Designing an antibody against a helix-turn-helix protein

The target is a helix-turn-helix domain-containing protein from Alphaproteobacteria: MTIREIFARNLRRLRHSRRLSQEKLAHLAGIDRTYVSSLERSVYSPTIDMVATLATILEVSPEDLLRADLAVAAPGETTREELFPS

The starting antibody Fv, numbered sequentially along each chain, is: VH: EVQLVESGGGLVQPGGSLRLSCAASEFTLSSYFMSWVRQAPGKGLEWVSVIVNTGFAHYADSVKGRFTISRDSSKNTLYLQMNSLRAEDTAVYYCARVAYGIYFDYWGQGTLVTVSS VL: DIQMTQPPSPLFASVGDRVTITCRASQSIDNRLAWYQQKPGKAPKLLIYKASTLQSGVPSRFSGSGSETEFTLTISSLQPDDFATYYCQQYQGLLTTFGQGTKVEIK

Co-folded model of the target and the binder:
């Protein structure tokens, strides 16, 4: 998997685990929903600052968004799972 | 060590305006979400505003339309412009750095705003 | 808006006591809860985030537990330095809110 594909997967998984729609995540970050969709489809490479913005909202470190081994709860369920070591 | 120093508080009449400043040291302010949190005398904490590192801002309903959060990257300084001030805006105003999640890992010592005739 | 409720203040305790402070959310906030300590005339200090993760430099006698709507801050053996007001904060939504605070006072 490419780093862009890893980021897109982690973004989608973390967004689902926090029960955020693409629209809600975009609003929180101050960006367009279509840009969130494009990031999750690996169409665009985010800036380093955008990675940090999304990490802050998703309550992870920026490096966690780029990890291939990210453990995330199953999508589509209410989840409270602590996903990362501090 | 990370430090946040607020200034610009004082006594102002209802309907007046005031601009608060928060000087940051030991980190680049524009790389973080930054927030204002206030505390009325003898009361609890109330979130006021946050600026996202993209520059986009969010406000509590009680201040929306009256307060504007902003920053100046060249001065490493956060601002809160407060217009149409009311007695219920009387509080100590804290500048706070946002961690990963909208919680606050570093706080300034606060600046007192008193809105009174 | 998500309301955060803490028990009535003050809570009286003695040095050495195990102290438990509760916080309830009006709806599920998963683990998006922080705890702060504030002493008179001072800014708040972050103790706990993600409901149970201890902030760096905070003594290990502090711990947090709970999820969804019910949360607890525990001080395992109260020290003289721990007499303060404790606030919980939810950050599930953009419109973060605080509890009204629980003051721990000497018995």
């Amino acid at each position: 998997m490419t780093i862009r594909e890893i980021f897109a997967r982690n973004l989608r998984r973390l967004r689902h685990s926090r029960r955020l729609s693409q629209e809600k995540l975009a609003h929180l970050a101050g960006i367009d929903r279509t840009y969130v969709s494009s990031l999750e489809r690996s169409v665009y490479s985010p800036t380093i600052d955008m990675v940090a913005t999304l990490a802050t909202i998703l309550e992870v470190s920026p490096e966690d968004l780029l990890r291939a081994d990210l453990a995330v709860a199953a999508p589509g369920e209410t989840t409270r799972e602590e996903l990362f070591p501090s | 060590e990370v430090q946040l120093v607020e200034s610009g508080g004082g006594l102002v009449q209802p309907g007046g305006s005031l601009r608060l400043s928060c000087a940051a040291s030991e980190f680049t302010l524009s790389s973080y979400f930054m927030s204002w949190v206030r505390q009325a005398p003898g009361k609890g904490l109330e979130w006021v505003s946050v600026i996202v590192n993209t520059g986009f801002a969010h406000y509590a309903d009680s201040v929306k339309g009256r307060f504007t959060i902003s920053r100046d990257s060249s001065k490493n300084t956060l601002y809160l412009q407060m217009n149409s001030l009311r007695a219920e805006d009387t509080a100590v105003y804290y500048c706070a750095r946002v961690a990963y999640g909208i919680y606050f890992d570093y706080w300034g010592q606060g600046t007192l705003v008193t809105v009174s005739s | 808006d998500i309301q955060m409720t803490q028990p009535p203040s003050p809570l009286f305790a003695s040095v050495g006591d195990r102290v438990t402070i509760t916080c309830r959310a009006s709806q599920s906030i998963d683990n998006r809860l922080a705890w702060y300590q504030q002493k008179p005339g001072k800014a708040p200090k972050l103790l706990i985030y993600k409901a149970s993760t201890l902030q760096s430099g905070v003594p290990s006698r502090f711990s947090g537990s709970g999820s969804e709507t019910e949360f607890t801050l525990t001080i395992s053996s109260l020290q003289p330095d721990d007499f303060a007001t404790y606030y919980c904060q939810q950050y599930q939504g953009l419109l973060t809110t605080f509890g009204q605070g629980t003051k721990v006072e000497i018995k």

All structures and binding outcomes here are predictions from modeled interfaces, not measurements.

In CDR-H2, VH Asn53 packs against the target's Thr53 and hydrogen-bonds to it. What does the replacement N53Q do?

Prediction: A large gain, making this the current lead. Gln53 bonds to both target Thr53 and Thr56 and lies against Asp49 and Ala52, while neighboring VH Thr54 trades a bond to Ala29 for contact with Asp49 and Met50. The extra methylene probably lets the amide reach further along this helix.

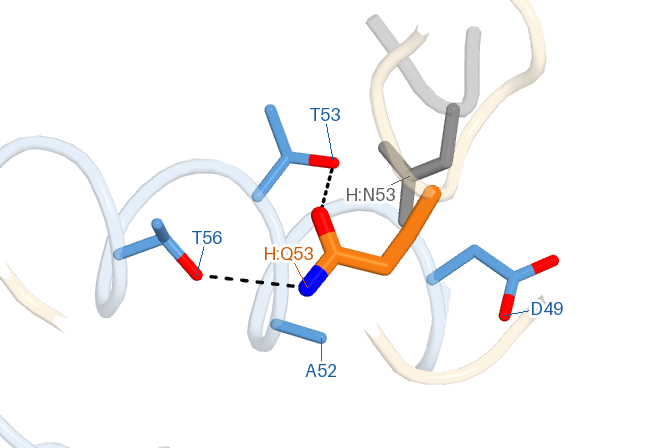
VH N53Q (old side chain gray, new orange) beside target Asp49, Ala52, Thr53 and Thr56 (blue). Each close-up shows one of several predicted models, with close polar atoms joined by dashes; the description keeps to bonds found in a majority of the models.

VH Val98, in CDR-H3, only grazes target Thr56. How does V98Y fare?

Prediction: It comes out behind. Tyr98 finds no stable partner, and VH His58 and Tyr100 lose contacts, suggesting that the ring disturbs its surroundings. The lead stands.

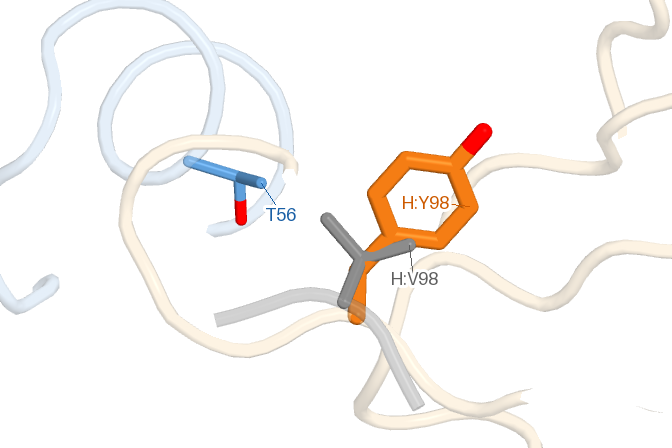
VH V98Y near target Thr56.

VH Gln53 bonds to the two target threonines, while VL Tyr91 in CDR-L3 brushes Glu59. What about VH Q53L with VL Y91T?

Prediction: The pair is computed to be strongly unfavorable. Leu53 keeps only the contact with target Ala52, and VL Thr91 stays marginal. Leucine's side chain cannot hydrogen-bond, a likely cost, though the two replacements are not separated.

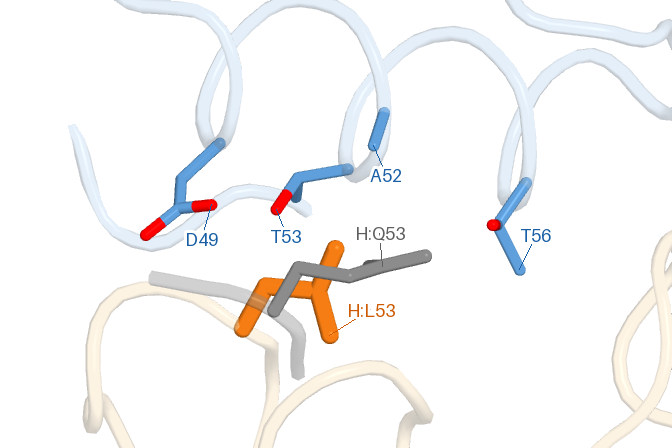
VH Q53L with target Asp49, Ala52, Thr53 and Thr56.

VH Phe56 in CDR-H2 rests on target Gly30, a loop residue. Does F56Y matter?

Prediction: Essentially no change, so the lead keeps phenylalanine. Tyrosine covers the same glycine, and its hydroxyl gains no apparent partner.

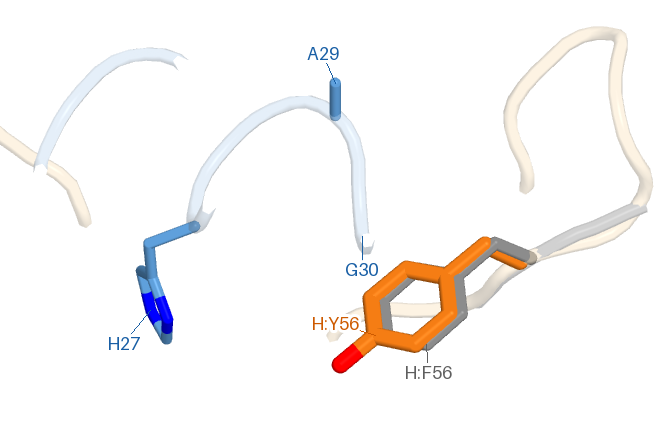
VH F56Y with target His27, Ala29 and Gly30.

VH Phe33 in CDR-H1 spans target Thr53, Thr56 and Ile57, and VH Ala99 just reaches Thr56. What follows from F33I plus A99V?

Prediction: A large loss. Ile33 touches only Thr56, and Val99 adds little. A broad ring probably covers this helical face better than a branched chain, though either replacement could contribute.

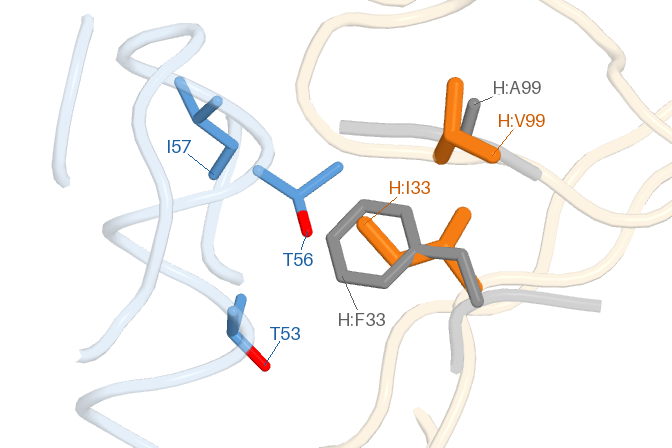
VH F33I and A99V with target Thr53, Thr56 and Ile57.

VH Gln53 sits beside target Asp49 as it bonds to the threonines, and VL Tyr91 skims Glu59. How do VH Q53E and VL Y91K perform together?

Prediction: They come out far behind, with no reliable binding arrangement. A negative charge near target Asp49 might be repelled, but there are no trustworthy contacts to check.

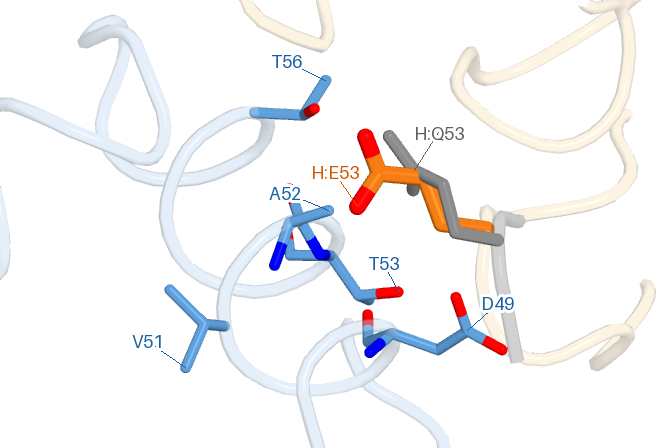
VH Q53E, overlaid on the earlier design's pose, with target Asp49, Thr53 and Thr56.

VH Val52 in CDR-H2 contacts target Thr53, and VL Leu94 in CDR-L3 contacts Leu28. What happens with VH V52L and VL L94S?

Prediction: The predicted effect is positive, and both enter the lead. Leu52 bridges target Ala29 and Thr53, while Ser94 has no consistent contact. Elsewhere, VL Asp30 and Glu68 engage target Arg19, and VL Gln92 bonds to the backbone of Arg18. Better filling and a shift of VL may both help.

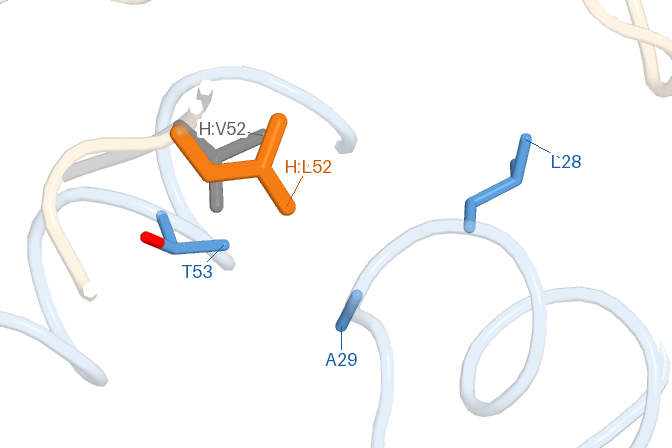
VH V52L with target Leu28, Ala29 and Thr53.

VH Leu52 now lies against target Ala29 and Thr53. What does the polar replacement L52N bring?

Prediction: It is predicted to destabilize the complex sharply. Asn52 bonds to Ala29's backbone and still touches Thr53, but VL loses contacts with target Arg18 and Arg19. One hydrogen bond apparently cannot make up for leucine's nonpolar packing.

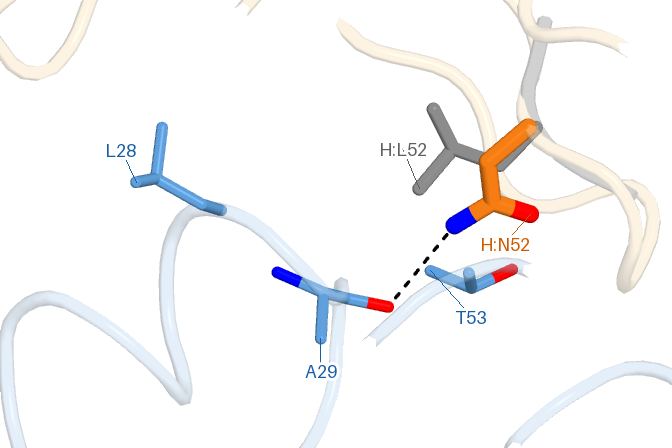
VH L52N with target Leu28, Ala29 and Thr53.

VH Phe56 covers target Gly30, and VH Tyr100 in CDR-H3 stretches along Glu59, Val60, Ser61 and Pro62. What comes of F56Y with Y100A?

Prediction: A gain, and the lead takes both. Tyr56 stays on Gly30, Ala100 touches only Glu59, and VL Lys50 forms a salt bridge with that glutamate. Since F56Y was neutral in an earlier round, alanine is the likelier contributor, perhaps by making room for the lysine.

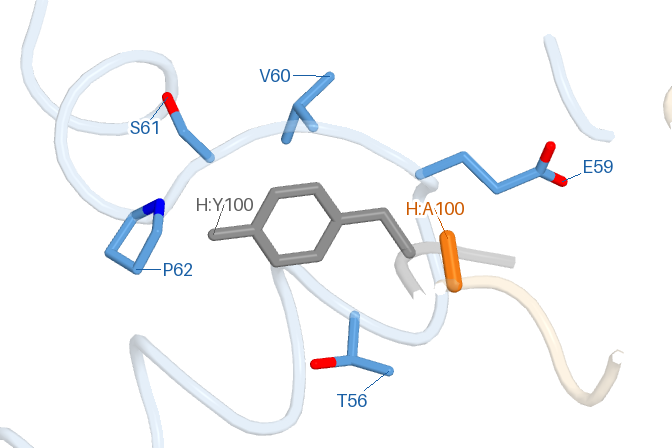
VH Y100A with target Glu59, Val60, Ser61 and Pro62.

VH Leu52 spans target Ala29 and Thr53. VL Arg32 in CDR-L1 pairs with Glu59 while lying against the like-charged Arg18. What do VH L52W and VL R32H do?

Prediction: The effect is strongly negative, and the complex cannot be modeled with confidence. Tryptophan may be too bulky, and mostly neutral histidine is a poor salt-bridge partner, but both explanations are conjecture.

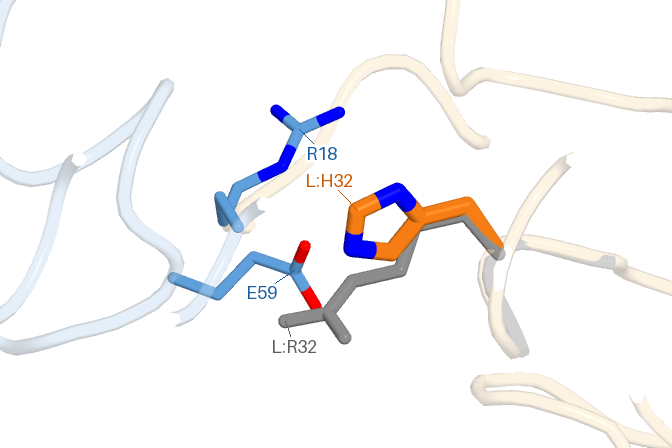
VL R32H, overlaid on the earlier design's pose, with target Arg18 and Glu59.

VH Tyr56 lies over target Gly30, and VL Asp30 in CDR-L1 forms a salt bridge with Arg19. How does VH Y56Q fare alongside VL D30H?

Prediction: This design falls far behind. Gln56 hardly reaches target Ala29 and Gly30, and His30 touches Arg19 without the charge pairing. Losing a flat ring and a complementary charge could each hurt.

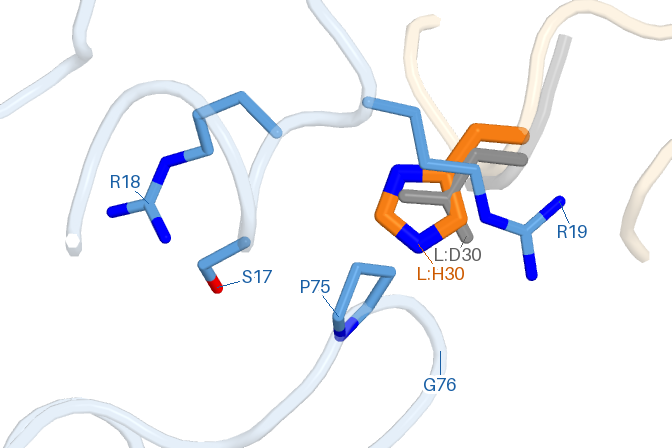
VL D30H with target Ser17, Arg18 and Arg19.

VH Thr54 contacts target Asp49 and Met50, and VL Ser94 has settled against His27. What about VH T54I and VL S94D?

Prediction: The combination is computed to be unfavorable. Yet Ile54 adds packing and a backbone hydrogen bond with target Thr53, and Asp94 gains a salt bridge to Lys24. The contacts do not explain this loss.

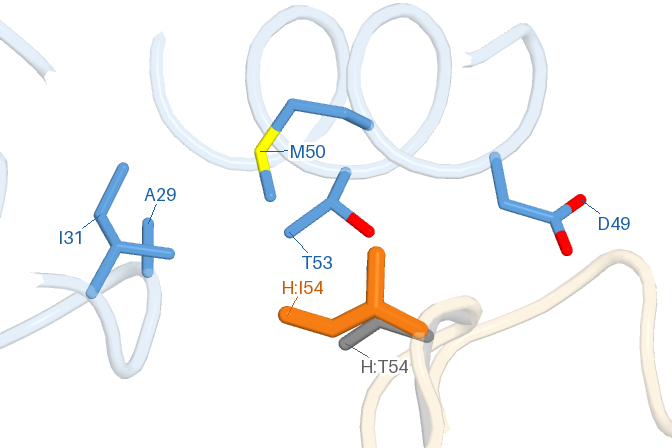
VH T54I with target Asp49, Met50 and Thr53.

VH Gln53 bonds to target Thr53 and Thr56, and VL Ser94 touches His27. What is the effect of VH Q53H with VL S94T?

Prediction: Negative. VL Thr94 gains a bond to target His27, but VH His53 bonds only to Thr56, and VL Lys50 loses its salt bridge. A rigid ring may serve two hydroxyls less well than a flexible amide.

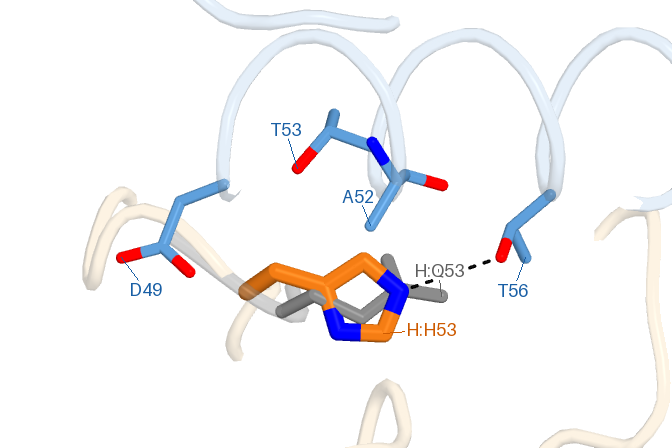
VH Q53H with target Ala52, Thr53 and Thr56.

VH Thr54 sits against target Asp49 and Met50, while VL Asp30 pairs with Arg19. Where do VH T54Y and VL D30R take the design?

Prediction: To a large loss, without a dependable model of the complex. Crowding by tyrosine and repulsion between VL Arg30 and target Arg19 are plausible but unconfirmed causes.

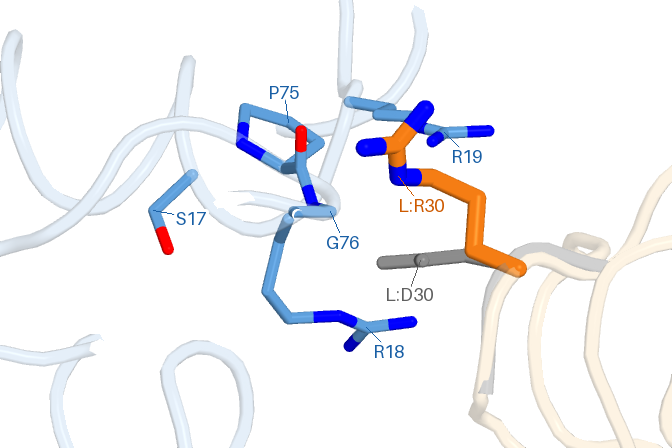
VL D30R, overlaid on the earlier design's pose, with target Ser17, Arg18 and Arg19.

VH Leu52 touches target Ala29 and Thr53, and VL Arg32 touches Arg18 and pairs with Glu59. How do VH L52I and VL R32S compare?

Prediction: They are predicted to destabilize the complex greatly. Ile52 keeps only Ala29, and Ser32 bonds to Arg18 but gives up Glu59. Removing the like-charge clash seems not to offset the lost packing and salt bridge.

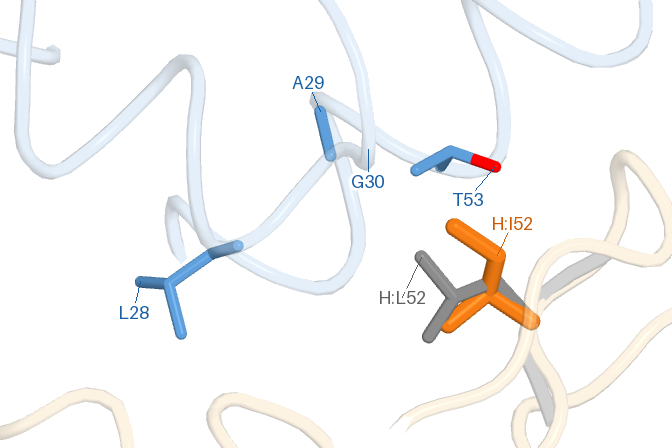
VH L52I with target Ala29 and Thr53.

VH Gly101 in CDR-H3 makes a backbone-to-backbone hydrogen bond with target Thr56. What does G101L change?

Prediction: It comes out behind. The bond survives and leucine reaches target Ile57, but VL Arg32 loses its salt bridge to Glu59 and VL Asp30 its packing on Arg19. The added bulk may nudge VL out of place.

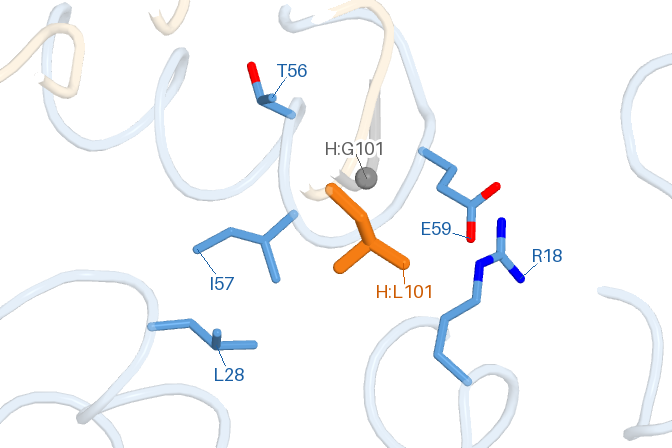
VH G101L with target Thr56, Ile57 and Glu59.

VH Ala100 touches target Glu59, and VL Ser94 touches His27. What happens when VH A100Y and VL S94L restore the starting residues?

Prediction: A loss. Tyr100 again covers target Thr56 and Glu59 through Pro62, and Leu94 adds Leu28, but VL Lys50 parts from Glu59. That fits the idea that tyrosine obstructs the salt bridge, although leucine may share the cost.

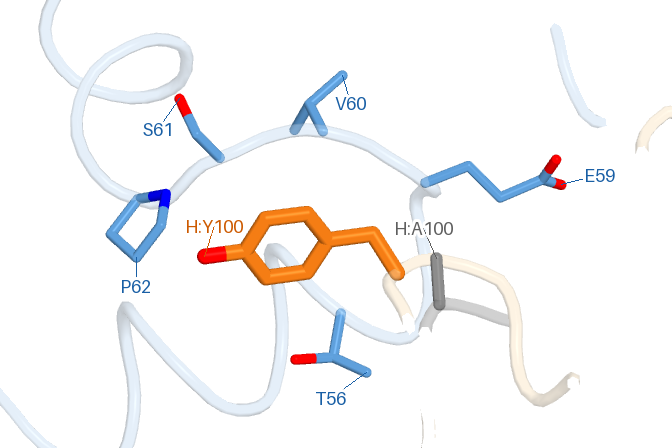
VH A100Y with target Thr56, Glu59, Val60, Ser61 and Pro62.

The best design overall dates from round nine and carries VH V52L, N53Q, F56Y and Y100A with VL L94S. It has a confidently modeled interface and comes out far ahead of the start in the prediction: VH: EVQLVESGGGLVQPGGSLRLSCAASEFTLSSYFMSWVRQAPGKGLEWVSVILQTGYAHYADSVKGRFTISRDSSKNTLYLQMNSLRAEDTAVYYCARVAAGIYFDYWGQGTLVTVSS VL: DIQMTQPPSPLFASVGDRVTITCRASQSIDNRLAWYQQKPGKAPKLLIYKASTLQSGVPSRFSGSGSETEFTLTISSLQPDDFATYYCQQYQGSLTTFGQGTKVEIK

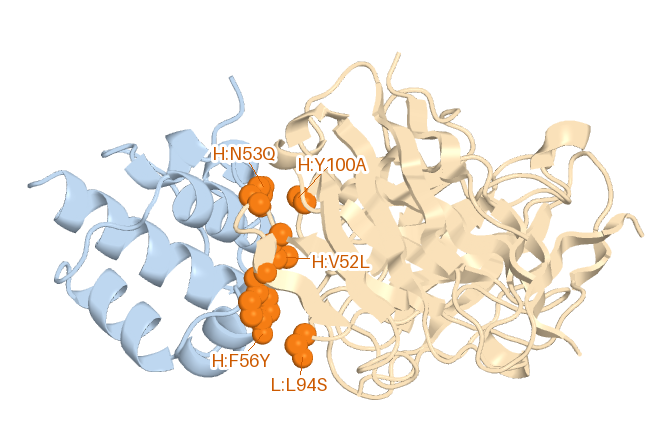
The final complex, with the target pale blue, the binder pale orange and side chains that differ from the start as orange spheres.

Against the target helix bearing Thr53, Thr56 and Ile57, the predictions favor glutamine at VH 53 to bond with both threonines, the clearest single gain. Around it they favor leucine at VH 52 to bridge target Ala29 and Thr53, phenylalanine at VH 33, threonine at VH 54 and glycine at VH 101. Either phenylalanine or tyrosine suits VH 56, over target Gly30, while the unvaried VH His58 holds target His27 and Leu28.

The charged patch appears to want opposite charges: VL Asp30 and Glu68 for target Arg19, and VL Arg32 and Lys50 for Glu59, with small residues at VH 100 and VL 94. Many of these preferences rest on paired replacements and remain tentative. The predictions argue against bulk at VH 98 and 101, asparagine at VH 52, and extra contacts that come at the expense of these salt bridges.